The starting design is a nanobody set against uL18, a protein of the large subunit of the bacterial ribosome. It meets mainly the end of an arginine-bearing strand and the loop that follows, while its CDR3 reaches a second loop nearby.

Target sequence: MQNRQQKQKAIAQRRRRHRIRKRISGTAERPRLVVRRSLRNIEAQLVDDVAGHSIIGLSTLAKGFDKQIPRTQQGHELGKLIASKAKEQGVEKVVFDRAGLIYHGVIRAVAEGAREGGLQF

Starting nanobody: EVQLQESGGGLVQAGGSLRLSCAASGRTFSIEIMGWFRQAPGKEREFVAEIRWSSGSTYYADSVKGRFTISRDNAKNTVYLQMNSLKPEDTAVYYCAALLYDDPSYLYWGQGTQVTVSS

Here is the predicted structure of the unmutated complex.
């Protein structure tokens, strides 16, 4: 019973993620904010899908990140930093690409940090 | 809510090979990434390799590239680490780790398996 429910929830989450990503497109003026997690780090990018490249890419593997604090706090600091660098390049608005991820934990922390740093989305 | 069990550690001579396994149980449908870390005596735990569960995409630490291969068997909820051309510097306790889609704040860890490479 529980394994079937959990399997169905995971399948639904993946379907939502795929559907959302297909509809979201970034531009130079309003790039796509993408957050990815791995066992080692948290990454955030601002992507111009029209031009086909990343405008800004940051990782918690970069020098200056405190790896000893909780991952959610690392995510929050990453969000603030990408917002700061976006402002330096004249970017104030983004489209947040959750890629079907549940909006909580590290993903929410990055988004909250980006908003605190001044990105609109 | 996920339990990880490593196996396959042991003593091997330099230049030899060893294959580690890590079986997951519990909320296995939520697994996003599985992988391996290691910790030598007196050193910090370091990343070795990871594999994304759905896509099979892999990533390796520079120190093991070309020598180690991570793979998975989704049906058995098991990740493997094939370790070739082993060096004494690879001696460590190897820990399995997992990241879940819906439990976002921390990694799940196994209890570790000892690998000892003699010269």
């Amino acid at each position: 019973m529980q394994n079937r429910q959990q399997k169905q929830k995971a399948i639904a989450q993946r379907r939502r993620r795929h559907r959302i990503r297909k509809r979201i497109s970034g531009t130079a003026e309003r790039p796509r904010l993408v957050v990815r997690r791995s066992l080692r780090n948290i990454e955030a990018q601002l992507v111009d899908d029209v031009a086909g490249h990343s405008i800004i890419g940051l990782s918690t593997l970069a020098k200056g990140f405190d790896k000893q604090i909780p991952r959610t706090q690392q995510g929050h600091e990453l969000g603030k930093l990408i917002a700061s660098k976006a402002k330096e390049q004249g970017v104030e608005k983004v489209v947040f690409d959750r890629a079907g991820l549940i909006y909580h934990g590290v993903i929410r922390a990055v988004a909250e940090g980006a908003r605190e740093g001044g990105l609109q989305f | 809510e996920v339990q990880l069990q490593e196996s396959g550690g042991g003593l091997v001579q330099a230049g030899g090979s060893l294959r580690l396994s890590c079986a997951a149980s519990g909320r296995t449908f939520s697994i996003e990434i599985m992988g391996w870390f290691r910790q030598a005596p007196g050193k910090e735990r370091e990343f070795v390799a990871e594999i994304r569960w759905s896509s099979g995409s892999t990533y390796y630490a520079d120190s093991v590239k070309g020598r180690f291969t991570i793979s998975r068997d989704n049906a058995k909820n098991t990740v493997y680490l094939q370790m070739n051309s082993l060096k004494p510097e690879d001696t460590a306790v190897y820990y399995c780790a997992a990241l879940l889609y819906d439990d976002p704040s921390y990694l799940y860890w196994g209890q570790g398996t000892q690998v000892t490479v003699s010269s």

Residues are numbered sequentially along each chain, without an antibody numbering scheme. The binder's Glu32 forms a salt bridge with the target's Arg37, and its Ile33, Phe37, Glu50 and Leu107 gather around the target's Leu39. Framework Phe47 rests against the target's Arg40, and Pro104 of CDR3 lies on the target's His104 and Gly105. Nothing here is measured in a laboratory: the structures are predicted, and each effect is judged from a model's assessment of the interface. Every design is made from, and compared with, the best one so far, called the template.

The first design carries F29M/G35Y, and computed binding falls sharply. In the template's CDR1, Phe29 has no stable contact with the target and Gly35 just grazes the target's Leu39. The variant cannot be placed with confidence. An aromatic ring may crowd Leu39, but the two substitutions cannot be judged separately.

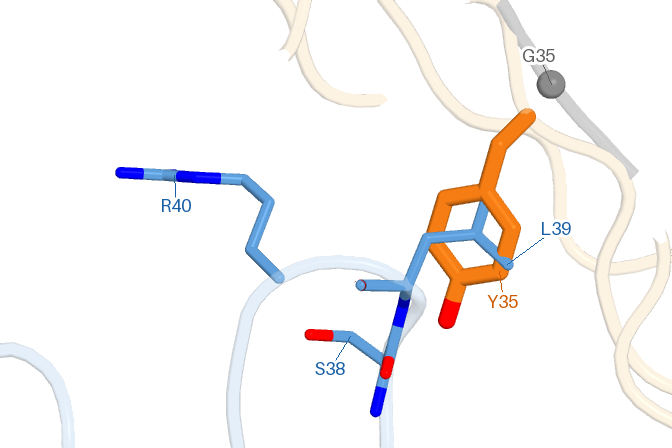
G35Y overlaid on the template's pose near the target's Ser38, Leu39 and Arg40, with the old residue gray, the new side chain orange and the target blue. The close-ups each come from a single predicted structure, whose polar contacts are dashed; the text goes by what most predictions agree on, which may be fewer bonds.

With F29Y/G35R at the same positions, the nanobody is far less likely to bind, by the model, and again has no reliable pose. Arginine would bring both bulk and positive charge toward a loop already flanked by arginines, though Tyr29 may share the responsibility.

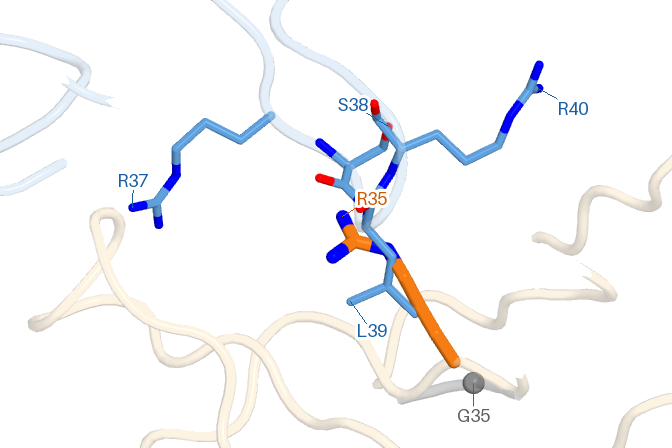
G35R overlaid on the template's pose, with target residues Arg37 to Arg40.

G35S/L100P also takes computed binding far down. The binder's Leu100, in CDR3, only brushes the target's Arg37, and the variant gives no dependable contacts to compare. Proline could distort CDR3, or even serine could be too large at position 35.

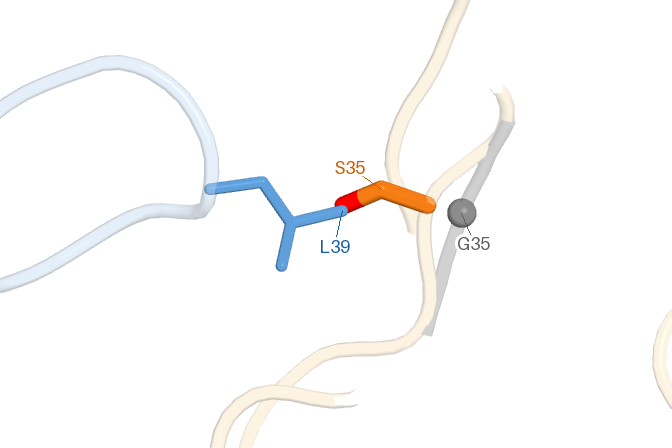
G35S overlaid on the template's pose beside the target's Leu39.

R52Y, in CDR2, raises computed binding. The binder's Arg52 hydrogen-bonds to the backbone of the target's Arg37, but holds its positive charge close to the target's Arg36. Tyrosine keeps the bond without the charge, so relief of repulsion is the likely benefit. CDR3 gains too: the backbone of Tyr101 now bonds to the target's His104, and Tyr106 settles against the target's Pro70. This design becomes the template.

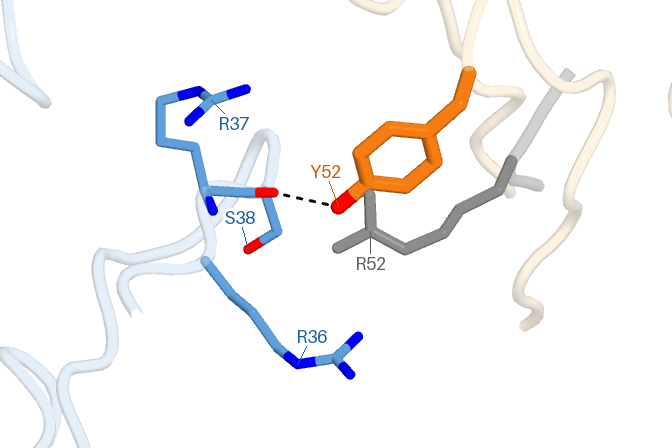
R52Y with the target's Arg36, Arg37 and Ser38.

Adding G35A/S105D makes binding much less likely in the model, which finds no convincing placement. In the template, Ser105 of CDR3 makes a backbone-to-backbone hydrogen bond with the target's Arg71, in a helix, and a charged side chain may fit poorly there. Alanine, meanwhile, is the smallest step up from Gly35. The losses with tyrosine, arginine, serine and alanine suggest that position 35 has no spare room, although each comes with a second substitution.

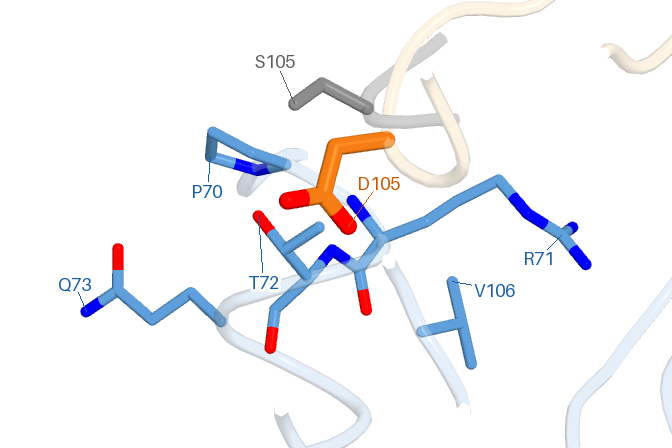
S105D overlaid on the template's pose, with the target's Pro70 to Gln73 and Val106.

For A97F/Y106F, both in CDR3, computed binding drops steeply and the pose becomes uncertain. The binder's Ala97 lies at the fringe of the target's Leu39, and its Tyr106 against Pro70. Phenylalanine preserves the ring at 106 but adds considerable volume at 97, making crowding the more plausible cause, though an unproven one.

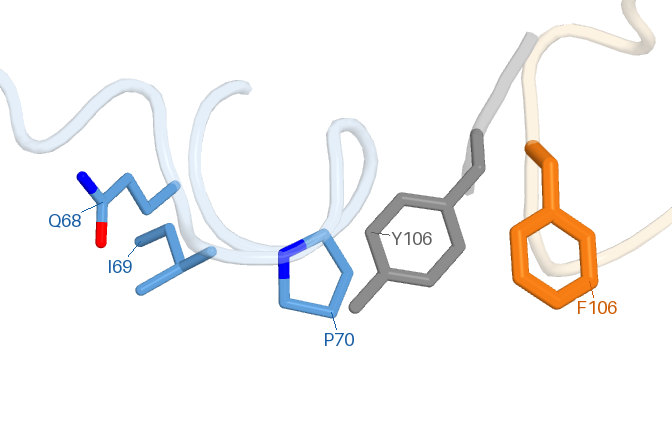
Y106F overlaid on the template's pose near the target's Gln68, Ile69 and Pro70.

E50W on its own leaves the design far less likely to bind, by the model. Glu50 of CDR2 lies against the target's Ser38 and Leu39 and hydrogen-bonds to the Leu39 backbone, whereas the tryptophan variant has no trustworthy pose. The large indole probably cannot replace a carboxylate that both accepts hydrogen bonds and complements a basic surface.

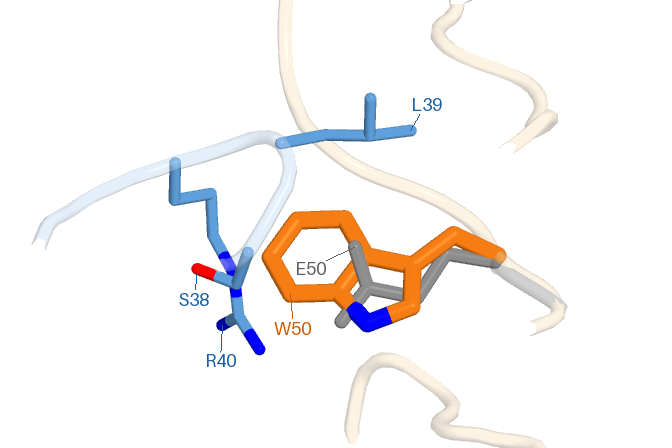
E50W overlaid on the template's pose, with the target's Ser38, Leu39 and Arg40.

Computed binding goes up with E32D, in CDR1. Aspartate keeps the salt bridge to the target's Arg37, and the neighbouring binder residue Ile33 now also leans on that arginine. An acid shorter by one methylene may draw the two surfaces closer. The substitution joins R52Y in the template.

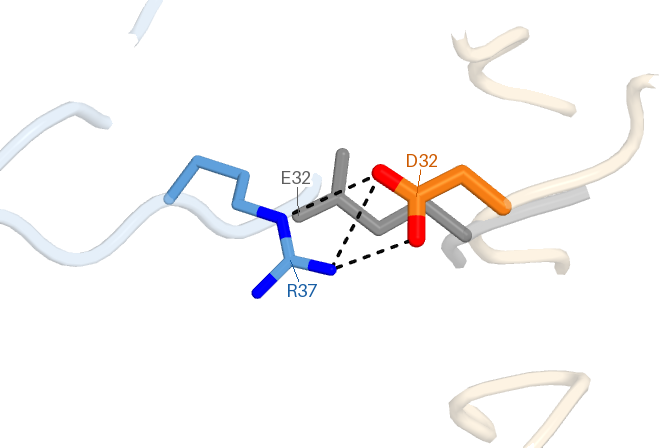
E32D with the target's Arg37.

With Y59F/P104Q, the model again finds binding more likely. In CDR2, Tyr59 has no lasting target contact, but Phe59 lies against the target's Arg36, where a ring can suit the flat guanidinium group. In CDR3, Pro104 rests on the target's Gly105 and Val106. Glutamine stays against Gly105 and uses its polar character to hydrogen-bond to the Val106 backbone. Either change could account for the gain, and both are carried forward.

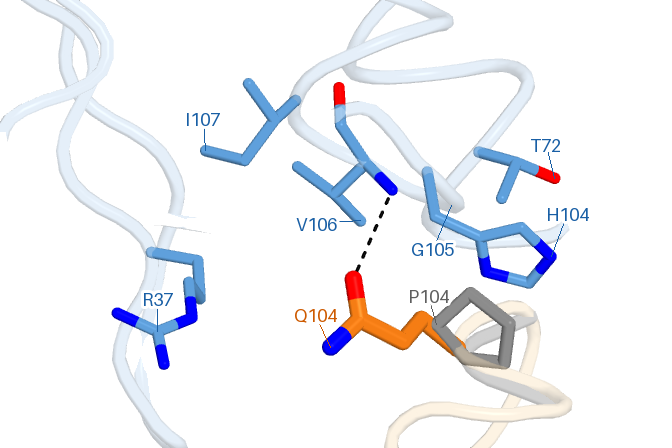
P104Q among the target's Arg37, Thr72 and His104 to Ile107.

L99M, in CDR3, brings a large fall in computed binding. Leu99 makes only glancing contact with the target's Arg37, Leu39 and Arg71, yet the methionine variant cannot be confidently docked. Such light contacts do not explain the loss; perhaps leucine's particular shape supports the loop.

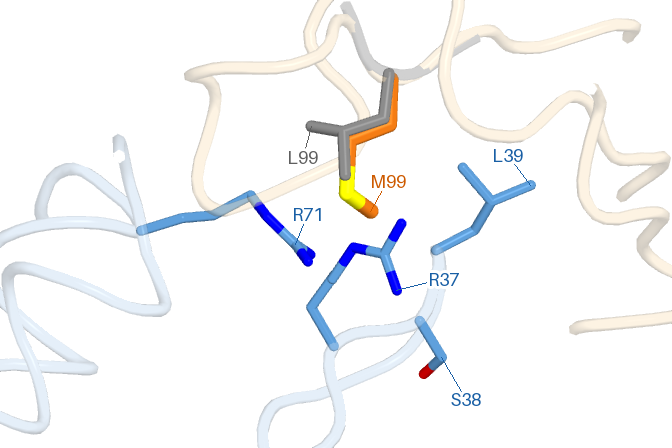
L99M overlaid on the template's pose, with the target's Arg37, Ser38, Leu39 and Arg71.

S105Y lowers computed binding greatly. In the current template, the binder's Ser105 hydrogen-bonds to the target's Thr72 as well as to the Arg71 backbone. Tyrosine retains the backbone bond but merely presses against Thr72, and the nanobody shifts its pose. The site seems to suit a small hydroxyl-bearing residue better than a ring.

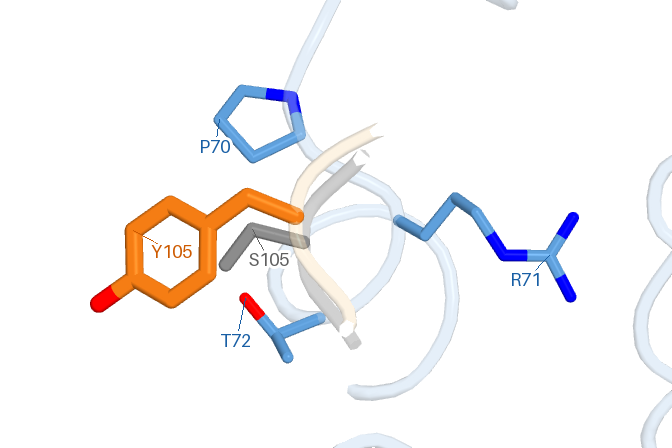
S105Y with the target's Pro70, Arg71 and Thr72.

Y101I leaves computed binding essentially unchanged. The side chain's contact moves from the target's Ile102 to its His104, while the hydrogen bond from the binder's backbone to His104 persists. That bond needs no particular side chain, which may explain the tolerance. The template keeps Tyr101.

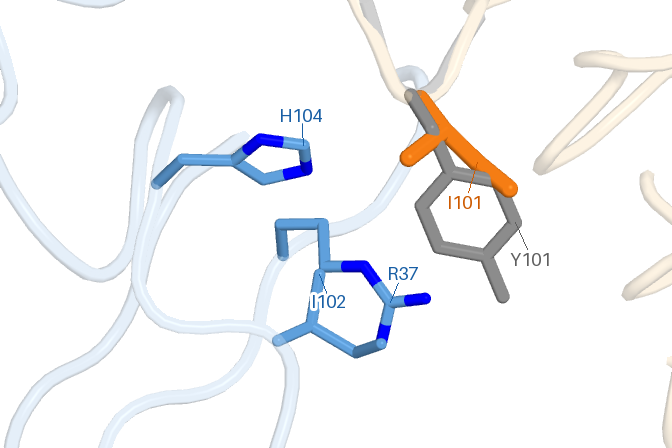
Y101I with the target's Arg37, Ile102 and His104.

By the model, S105E is much less likely to bind. No credible pose remains to show the serine's bonds to the target's Arg71 and Thr72. Although the target is rich in basic residues, this spot apparently does not welcome a longer, charged side chain, in keeping with the earlier design containing Asp105.

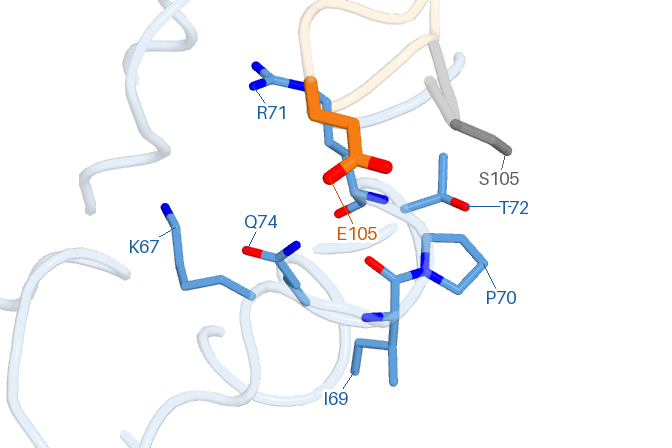
S105E overlaid on the template's pose, with the target's Lys67, Ile69 to Thr72 and Gln74.

A97F/L99V sends computed binding sharply down, with no settled pose. Both original residues lightly touch the target's Leu39. Phe97 has now appeared in two heavy losses, and Leu99 has already proved sensitive to methionine, so either substitution might be enough.

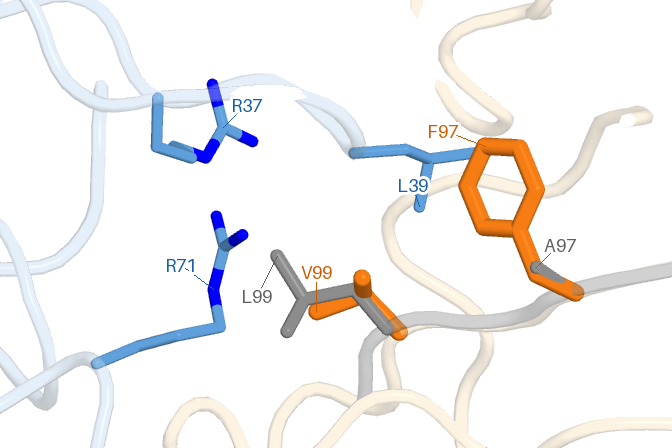
A97F/L99V overlaid on the template's pose near the target's Arg37, Leu39 and Arg71.

Under Y52W, computed binding declines. The template's Tyr52 lies along the target's Arg37 and hydrogen-bonds to its backbone, while tryptophan loses the bond and only skims Arg36 and Arg37. Taken with the arginine result, this suggests that position 52 needs a well-placed hydrogen-bonding group without positive charge, and that an aromatic ring alone is insufficient.

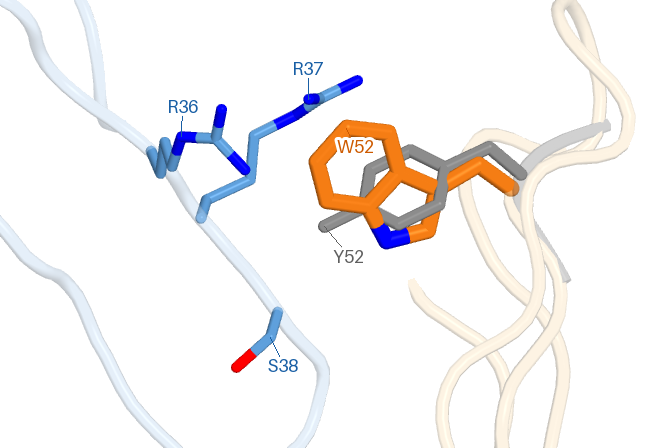
Y52W with the target's Arg36, Arg37 and Ser38.

I33A causes a steep drop in computed binding. The binder's Ile33 spans the target's Arg37, Ser38 and Leu39, but alanine reaches only Leu39. The bond from the binder's Ser105 to the target's Thr72 also disappears, suggesting that the isoleucine helps seat the whole nanobody.

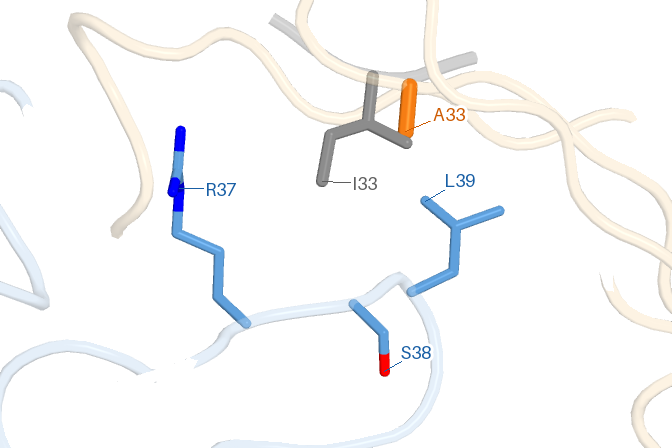
I33A with the target's Arg37, Ser38 and Leu39.

S105P makes binding far less likely in the model. The backbone bond to the target's Arg71 survives, but the hydrogen bond to Thr72 is gone. Since tyrosine shows the same pattern, the backbone bond evidently is not enough, and serine's small size and hydroxyl probably both matter.

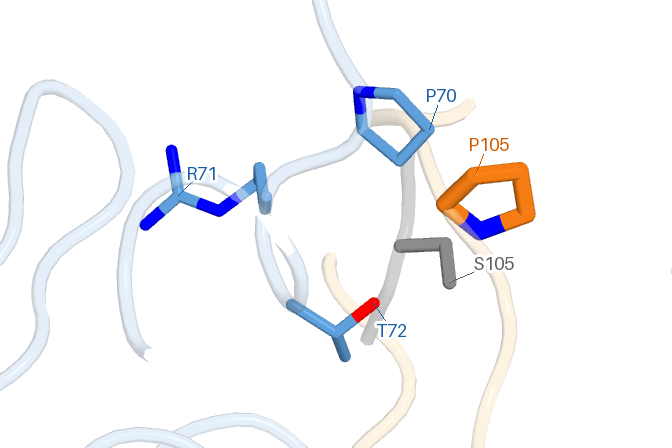
S105P with the target's Pro70, Arg71 and Thr72.

The best design overall carries E32D/R52Y/Y59F/P104Q. It is far more likely to bind than the starting nanobody, by the model, although its predicted interface is only moderately confident.

Final nanobody: EVQLQESGGGLVQAGGSLRLSCAASGRTFSIDIMGWFRQAPGKEREFVAEIYWSSGSTFYADSVKGRFTISRDNAKNTVYLQMNSLKPEDTAVYYCAALLYDDQSYLYWGQGTQVTVSS

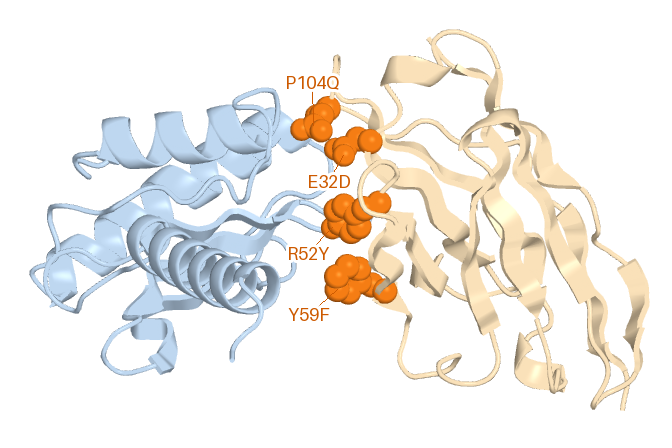
The final complex, with the target pale blue, the binder pale orange and the side chains that differ from the start as orange spheres.

Against uL18, the predictions favor a binder that meets the target's Arg36 and Arg37 with acids and uncharged rings. Asp32 pairs with Arg37, and Glu50 pairs with Arg36 while bonding to the Leu39 backbone. Tyr52 bonds to the Arg37 backbone, and Phe59 lies against Arg36. The target's Leu39 calls for close hydrophobic company, with the branched Ile33 joined by Phe37 and Leu107, while Phe47 covers the target's Arg40.

In CDR3, the predictions favor a small hydroxyl side chain at 105 for the target's Thr72, and they retain Leu99 and the Tyr106 ring against the target's Pro70. Gln104 supplies a polar bond to the target's Val106, though its benefit is not separated from that of Phe59. Position 101 accepts either tyrosine or isoleucine. The changes to avoid are positive charge beside the target's Arg36, tryptophan at 50 or 52, trimming Ile33, and an acid, large ring or proline at 105. On the weaker evidence of paired substitutions, Gly35 and Ala97 are also best left small.